# Designing an antibody Fv against a death-on-curing protein

The target is the death-on-curing protein from Nocardia (residues unprefixed): MRPEALIKCNQRVTEGKGAIRDLGLAAAAATRPDQIALGREAYPTPELKAAAVFQSVIRDQPFTEGNKMTAWVAVRLLLNCYGLVPTIEPAAVVTLIDTIATERTEVAWIADQLLVRPR

The starting Fv (heavy chain H:, light chain L:, each numbered sequentially): VH: EVTLKESGPALVKPTQTLTLTCTFSGFSLSNSAIEVGWIRQPPGKALEWLANINANDKKYYNPSLKNRLTISKDTSKNQVVLTMTNMDPVDTATYYCARLVLNLFDVWGQGTMVTVSS VL: DIQMTQSPSSLSASVGDRVTITCLASEDIDKRLAWYQQKPGKAPKLLIYAARHLYSGVPSRFSGSGSGTDYTLTISSLQPEDFATYYCQQTLSKLLTFGGGTKVEIK

All structures and outcomes here are computed, not measured in the laboratory.

1. What happens with L:L54Y/L:Y55F? In CDR-L2, L:L54 only grazes the target's A19, while L:Y55 rests against I20 and L23 and hydrogen-bonds to the L23 backbone. The modelled interaction gets stronger, and this mutant becomes the parent for further changes. L:Y54 meets Q11 and I20, L:F55 keeps the nonpolar contacts, and both L:Y54 and L:S56 hydrogen-bond to the I20 backbone, although L:Y49 loses touch with I20. A closer fit along this target loop probably helps, but neither change can take sole credit.

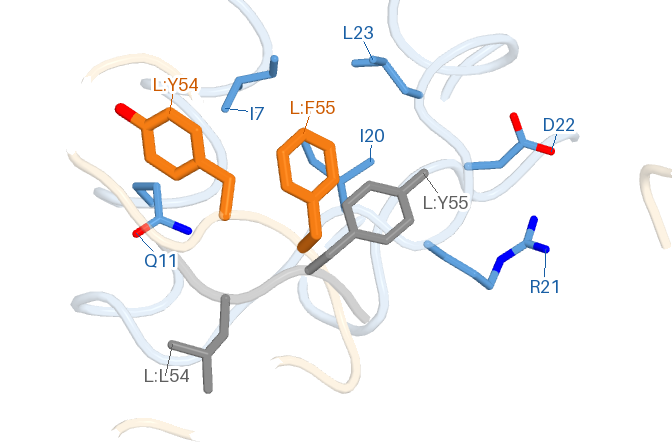
L:L54Y/L:Y55F near Q11, I20 and L23, with old side chains gray, new ones orange and target residues blue. Here and below, any dashes link polar atoms that lie close in one sampled model; some don't hold up in repeat predictions, and the text doesn't count them.

2. H:I34 in CDR-H1 lies against G24, so does moving its branch point with H:I34L matter? The mutant scores about level with the parent, which is kept. Leucine also touches G24, suggesting that either aliphatic shape can cover this glycine.

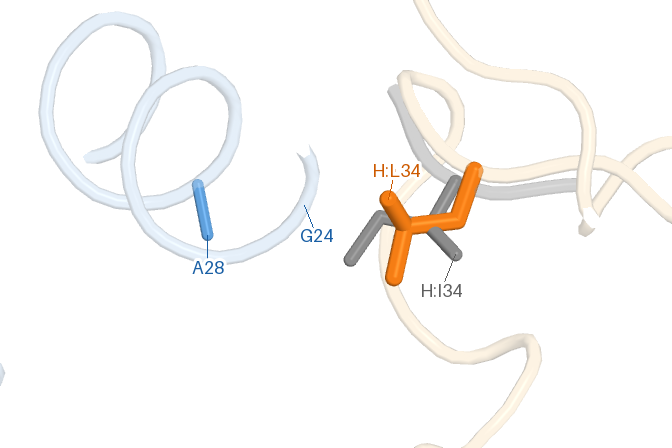
H:I34L beside target residues G24 and A28.

3. How does H:R99Y/L:Y49G fare, when H:R99 in CDR-H3 forms a salt bridge with D22 and framework residue L:Y49 just brushes E4? It is predicted to diminish binding sharply and is dropped. No reliable pose emerges, so new contacts cannot be read. Losing the charge pair is a plausible cause, though removing the framework ring may also hurt.

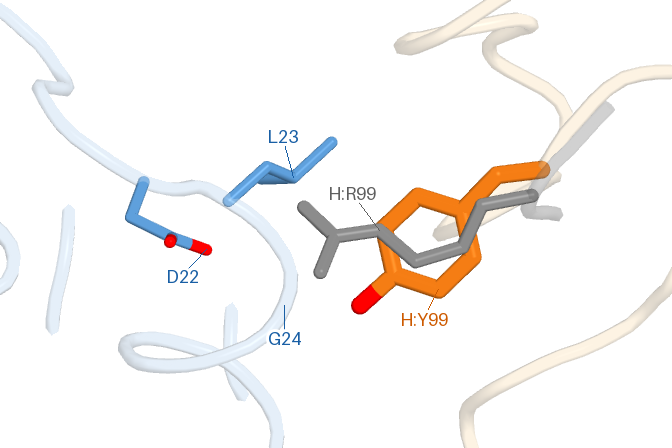
H:R99Y with target residues D22, L23 and G24.

4. In CDR-H3, H:V101 touches L23 and G24, while H:D106 touches L23 and sits near the similarly charged D22. What does H:V101K/H:D106T do? The modelled interaction gets much weaker, and the parent stands. The Fv cannot be placed with confidence. Lysine may be ill suited to nonpolar L23, or the aspartate may matter despite its apparent repulsion.

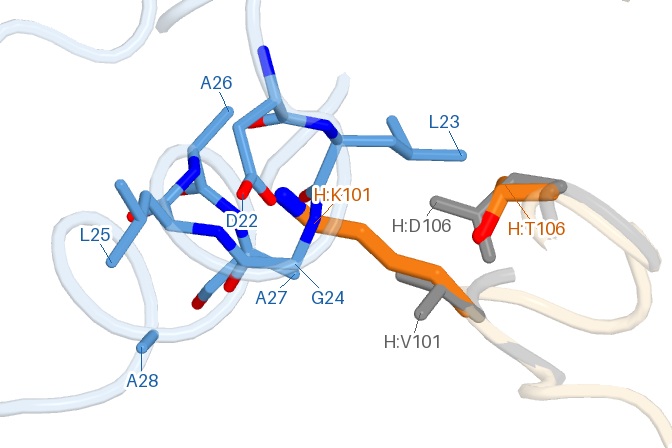
H:V101K/H:D106T laid onto the parent's pose, near target residues D22, L23 and G24.

5. L:H53 in CDR-L2 has no consistent target partner, so what comes of L:H53Y? This mutant scores above the parent and replaces it. Tyrosine reaches I7 and Q11, although L:S56 gives up its recently gained hydrogen bond to I20. The larger ring likely covers helix surface that histidine leaves open.

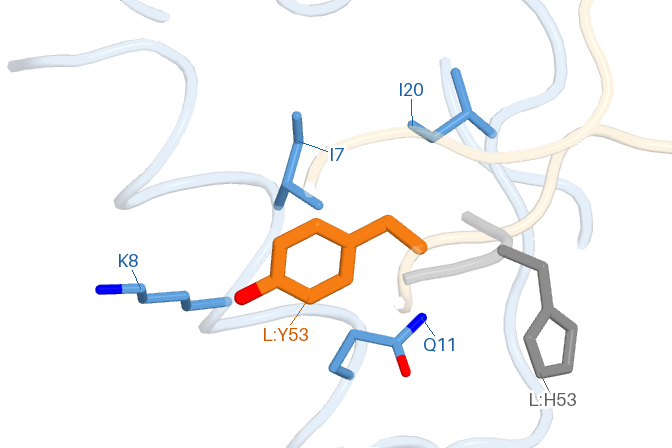
L:H53Y with target residues I7, K8, Q11 and I20.

6. What if H:R99T/H:V101I replaces both the arginine paired with D22 and the valine against L23? The mutant scores far below the parent and is set aside. Its pose is uncertain. Threonine cannot preserve the salt bridge, which may explain the result, but crowding by isoleucine cannot be excluded.

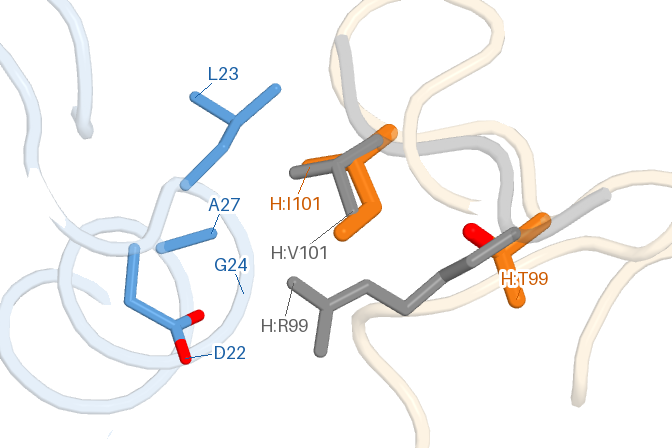
H:R99T/H:V101I near target residues D22, L23 and A27.

7. L:F55 sits against I20 and L23. What does restoring its hydroxyl with L:F55Y do? The change is predicted to diminish binding greatly, so phenylalanine stays. Tyrosine holds on to I20 but loses L23, and the starting design's hydrogen bond does not return. With the neighbouring tyrosines now present, the site may have no good place for the hydroxyl.

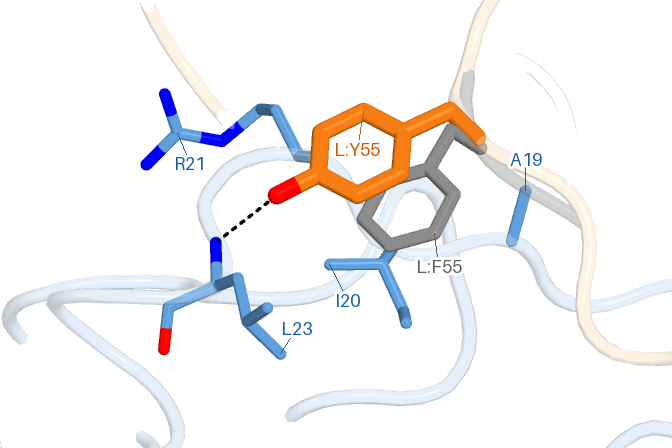
L:F55Y beside target residues I20 and L23.

8. H:L102 in CDR-H3 touches P3 and E4, and L:S56 in CDR-L2 shares a backbone hydrogen bond with I20. What follows from enlarging both with H:L102W/L:S56L? The modelled interaction becomes far weaker, and neither change is kept. Tryptophan spreads over P3, I7, L23, A26 and A27, while leucine keeps the backbone bond and adds R21 and T64. These broader contacts do not explain the loss, though strain from the added bulk is possible.

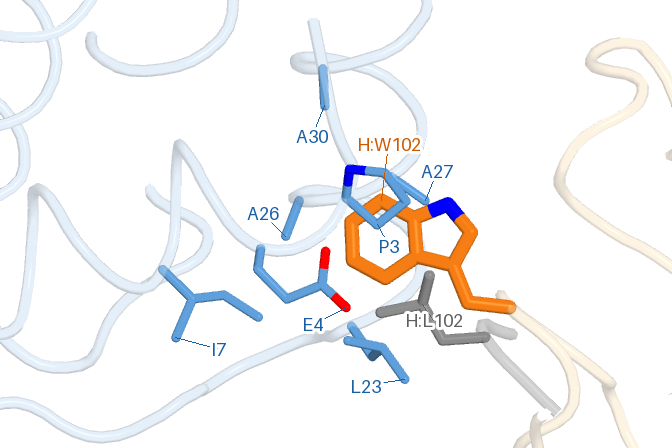
H:L102W among target residues P3, I7, L23, A26 and A27.

9. What about H:D106T/L:L92V, which replaces the aspartate by D22 and L23 along with a CDR-L3 leucine that makes no lasting target contact? It scores well below the parent and is discarded, with no dependable pose. Because H:D106T also appears in mutant 4, suspicion for this large drop falls on it, although it is never tested alone.

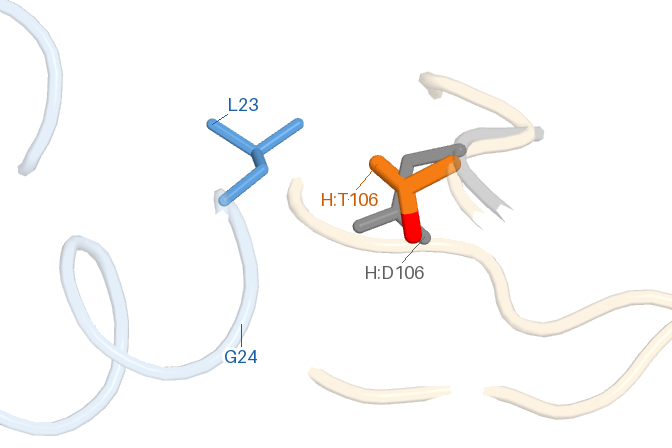
H:D106T laid onto the parent's pose, beside target residues L23 and G24.

10. H:A33 in CDR-H1 skims A27 and T31, and H:D106 still lies against L23 near D22. How does H:A33R/H:D106L compare? The pair is predicted to diminish binding severely, leaving the parent in place. The complex has no trustworthy arrangement. Perhaps the aspartate helps shape CDR-H3 in a way that neither threonine nor leucine can, though the new arginine could also be responsible.

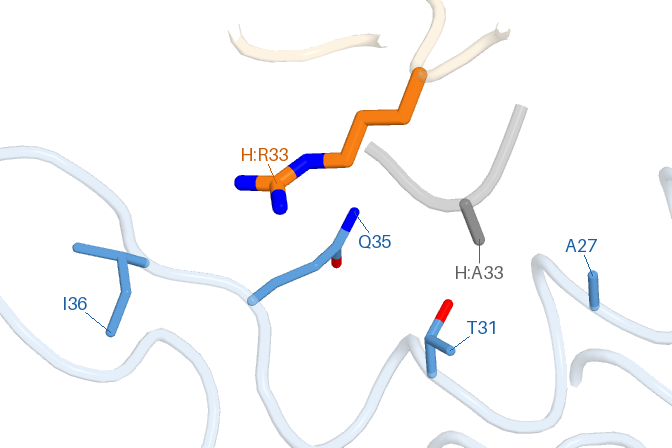
H:A33R laid onto the parent's pose, near target residues A27, T31 and Q35.

11. L:S56 holds I20 through its backbone, so what does the side-chain change L:S56R bring? The modelled interaction gets much weaker, and the parent is retained. Arginine keeps that bond, leans on R21 and hydrogen-bonds to its backbone, while L:Y49 regains I20. However, L:Y53 loses I7, L:Y54 loses its backbone bond to I20, and L:F55 loses L23. The local gain seems to come at the expense of the rest of CDR-L2.

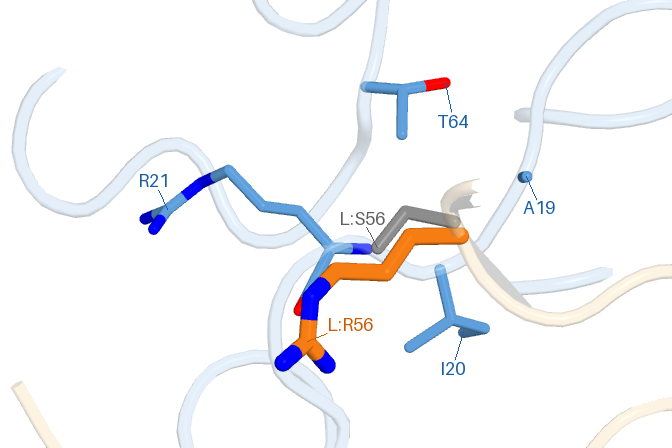
L:S56R with target residues I20, R21 and T64.

12. H:N31 in CDR-H1 hydrogen-bonds to T31, and H:R99 pairs with D22. What happens when H:N31W/H:R99Y makes both aromatic? The mutant scores far below the parent and is not carried forward. No convincing pose is found. Every mutant lacking H:R99 fares this way, which points to the salt bridge, although each carries a second change.

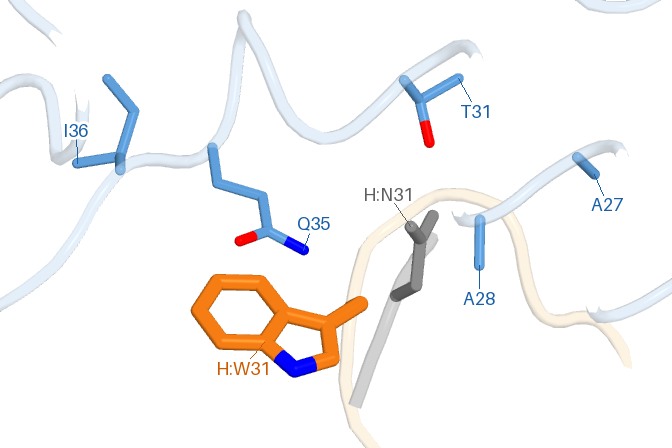
H:N31W near target residues A28, T31 and Q35.

13. What results from H:A33Y/L:S56R, replacing the alanine that skims A27 and T31 and the serine whose backbone bonds to I20? The combination is predicted to boost binding and becomes the parent. H:Y33 settles against P3 and T31, and L:R56 engages I20 and R21 as before. L:Y49 gains I20 and a hydrogen bond to Q11, while L:Y53 trades I7 for G16. Only H:A33Y separates this from mutant 11, so the tyrosine makes the difference when arginine is present, perhaps by steadying a pose that accommodates it.

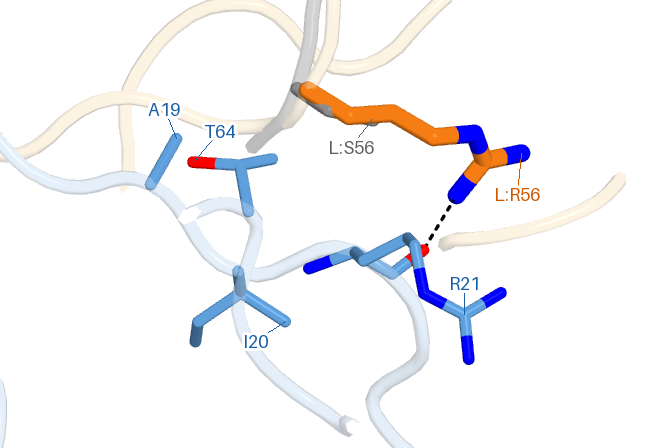
L:S56R beside target residues A19, I20, R21 and T64.

14. L:R32 in CDR-L1 has no persistent contact with the target. Does L:R32K, which preserves its charge, have any effect? The modelled interaction gets stronger, and the change joins the parent. Lysine has no regular target partner either, so the contacts leave this gain unexplained.

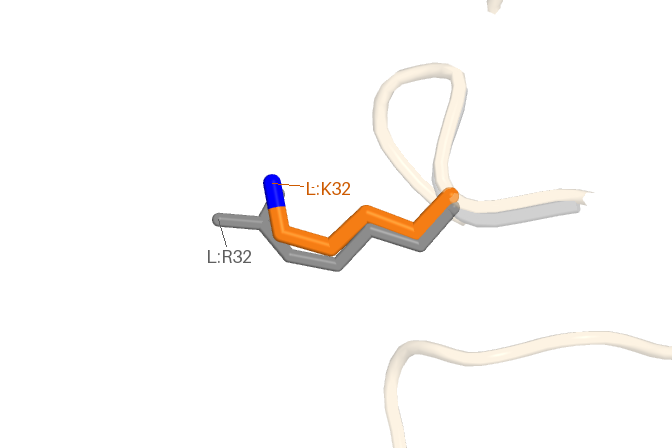
L:R32K, with no target residue close enough to draw.

15. L:Y54 now touches A19, L:R56 engages R21, and both share backbone hydrogen bonds with I20. What does restoring the starting residues with L:Y54L/L:R56S do? The mutant scores far below the parent, so both reversals are rejected. Serine keeps its I20 bond but lacks the R21 contacts, and leucine merely grazes A19. L:Y49 also loses I7 and Q11, and L:Y53 loses G16, suggesting that this stretch of the light chain fits as a unit.

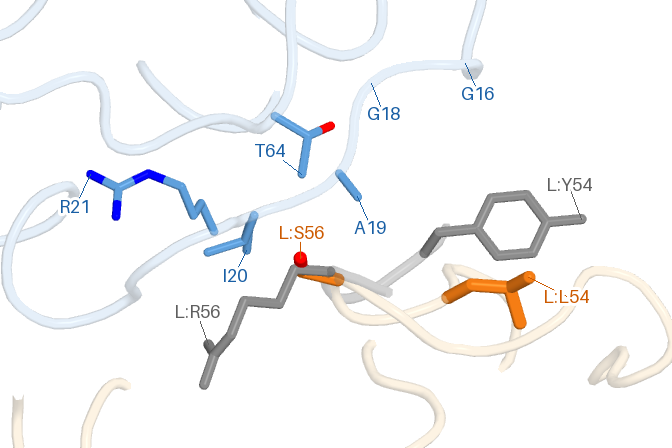
L:Y54L/L:R56S near target residues G16, A19, I20 and R21.

The best design is mutant 14, which carries H:A33Y/L:R32K/L:H53Y/L:L54Y/L:Y55F/L:S56R. It scores far above the starting Fv and has a confidently predicted interface.

Its sequence is: VH: EVTLKESGPALVKPTQTLTLTCTFSGFSLSNSYIEVGWIRQPPGKALEWLANINANDKKYYNPSLKNRLTISKDTSKNQVVLTMTNMDPVDTATYYCARLVLNLFDVWGQGTMVTVSS VL: DIQMTQSPSSLSASVGDRVTITCLASEDIDKKLAWYQQKPGKAPKLLIYAARYYFRGVPSRFSGSGSGTDYTLTISSLQPEDFATYYCQQTLSKLLTFGGGTKVEIK

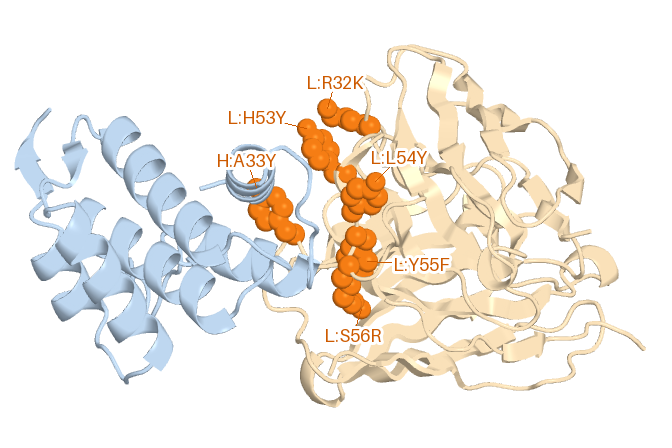
The whole final complex, with the target pale blue, the binder pale orange and side chains that differ from the start as orange spheres.

What does this target want from a binder? Around D22, L23 and G24, the predictions favor a positive charge beside aliphatic side chains: H:R99 pairs with D22, H:V101 and H:L104 cover L23, and isoleucine or leucine at H:34 covers G24. They also favor keeping H:D106, which hydrogen-bonds to the L23 backbone in the final model despite lying near D22. Toward P3 and T31, the preferred set is a hydrogen-bonding H:N31, an aromatic H:Y33 and a moderately sized H:L102.

On the light chain, the predictions favor aromatic rings: tyrosines at L:49, L:53 and L:54 across I7, Q11 and the loop from G16 to I20, and phenylalanine at L:55 against I20 and L23. Backbone hydrogen bonds from L:54 and L:56 hold I20. L:R56 adds R21 but is favored only alongside H:Y33, and lysine is preferred at L:32 for no visible reason.

The predictions argue against returning a hydroxyl to L:55 and, on the evidence of paired changes only, against replacing H:R99 or H:D106, or combining tryptophan at H:102 with leucine at L:56. They favor extra contacts only where the rest of the interface can accommodate them.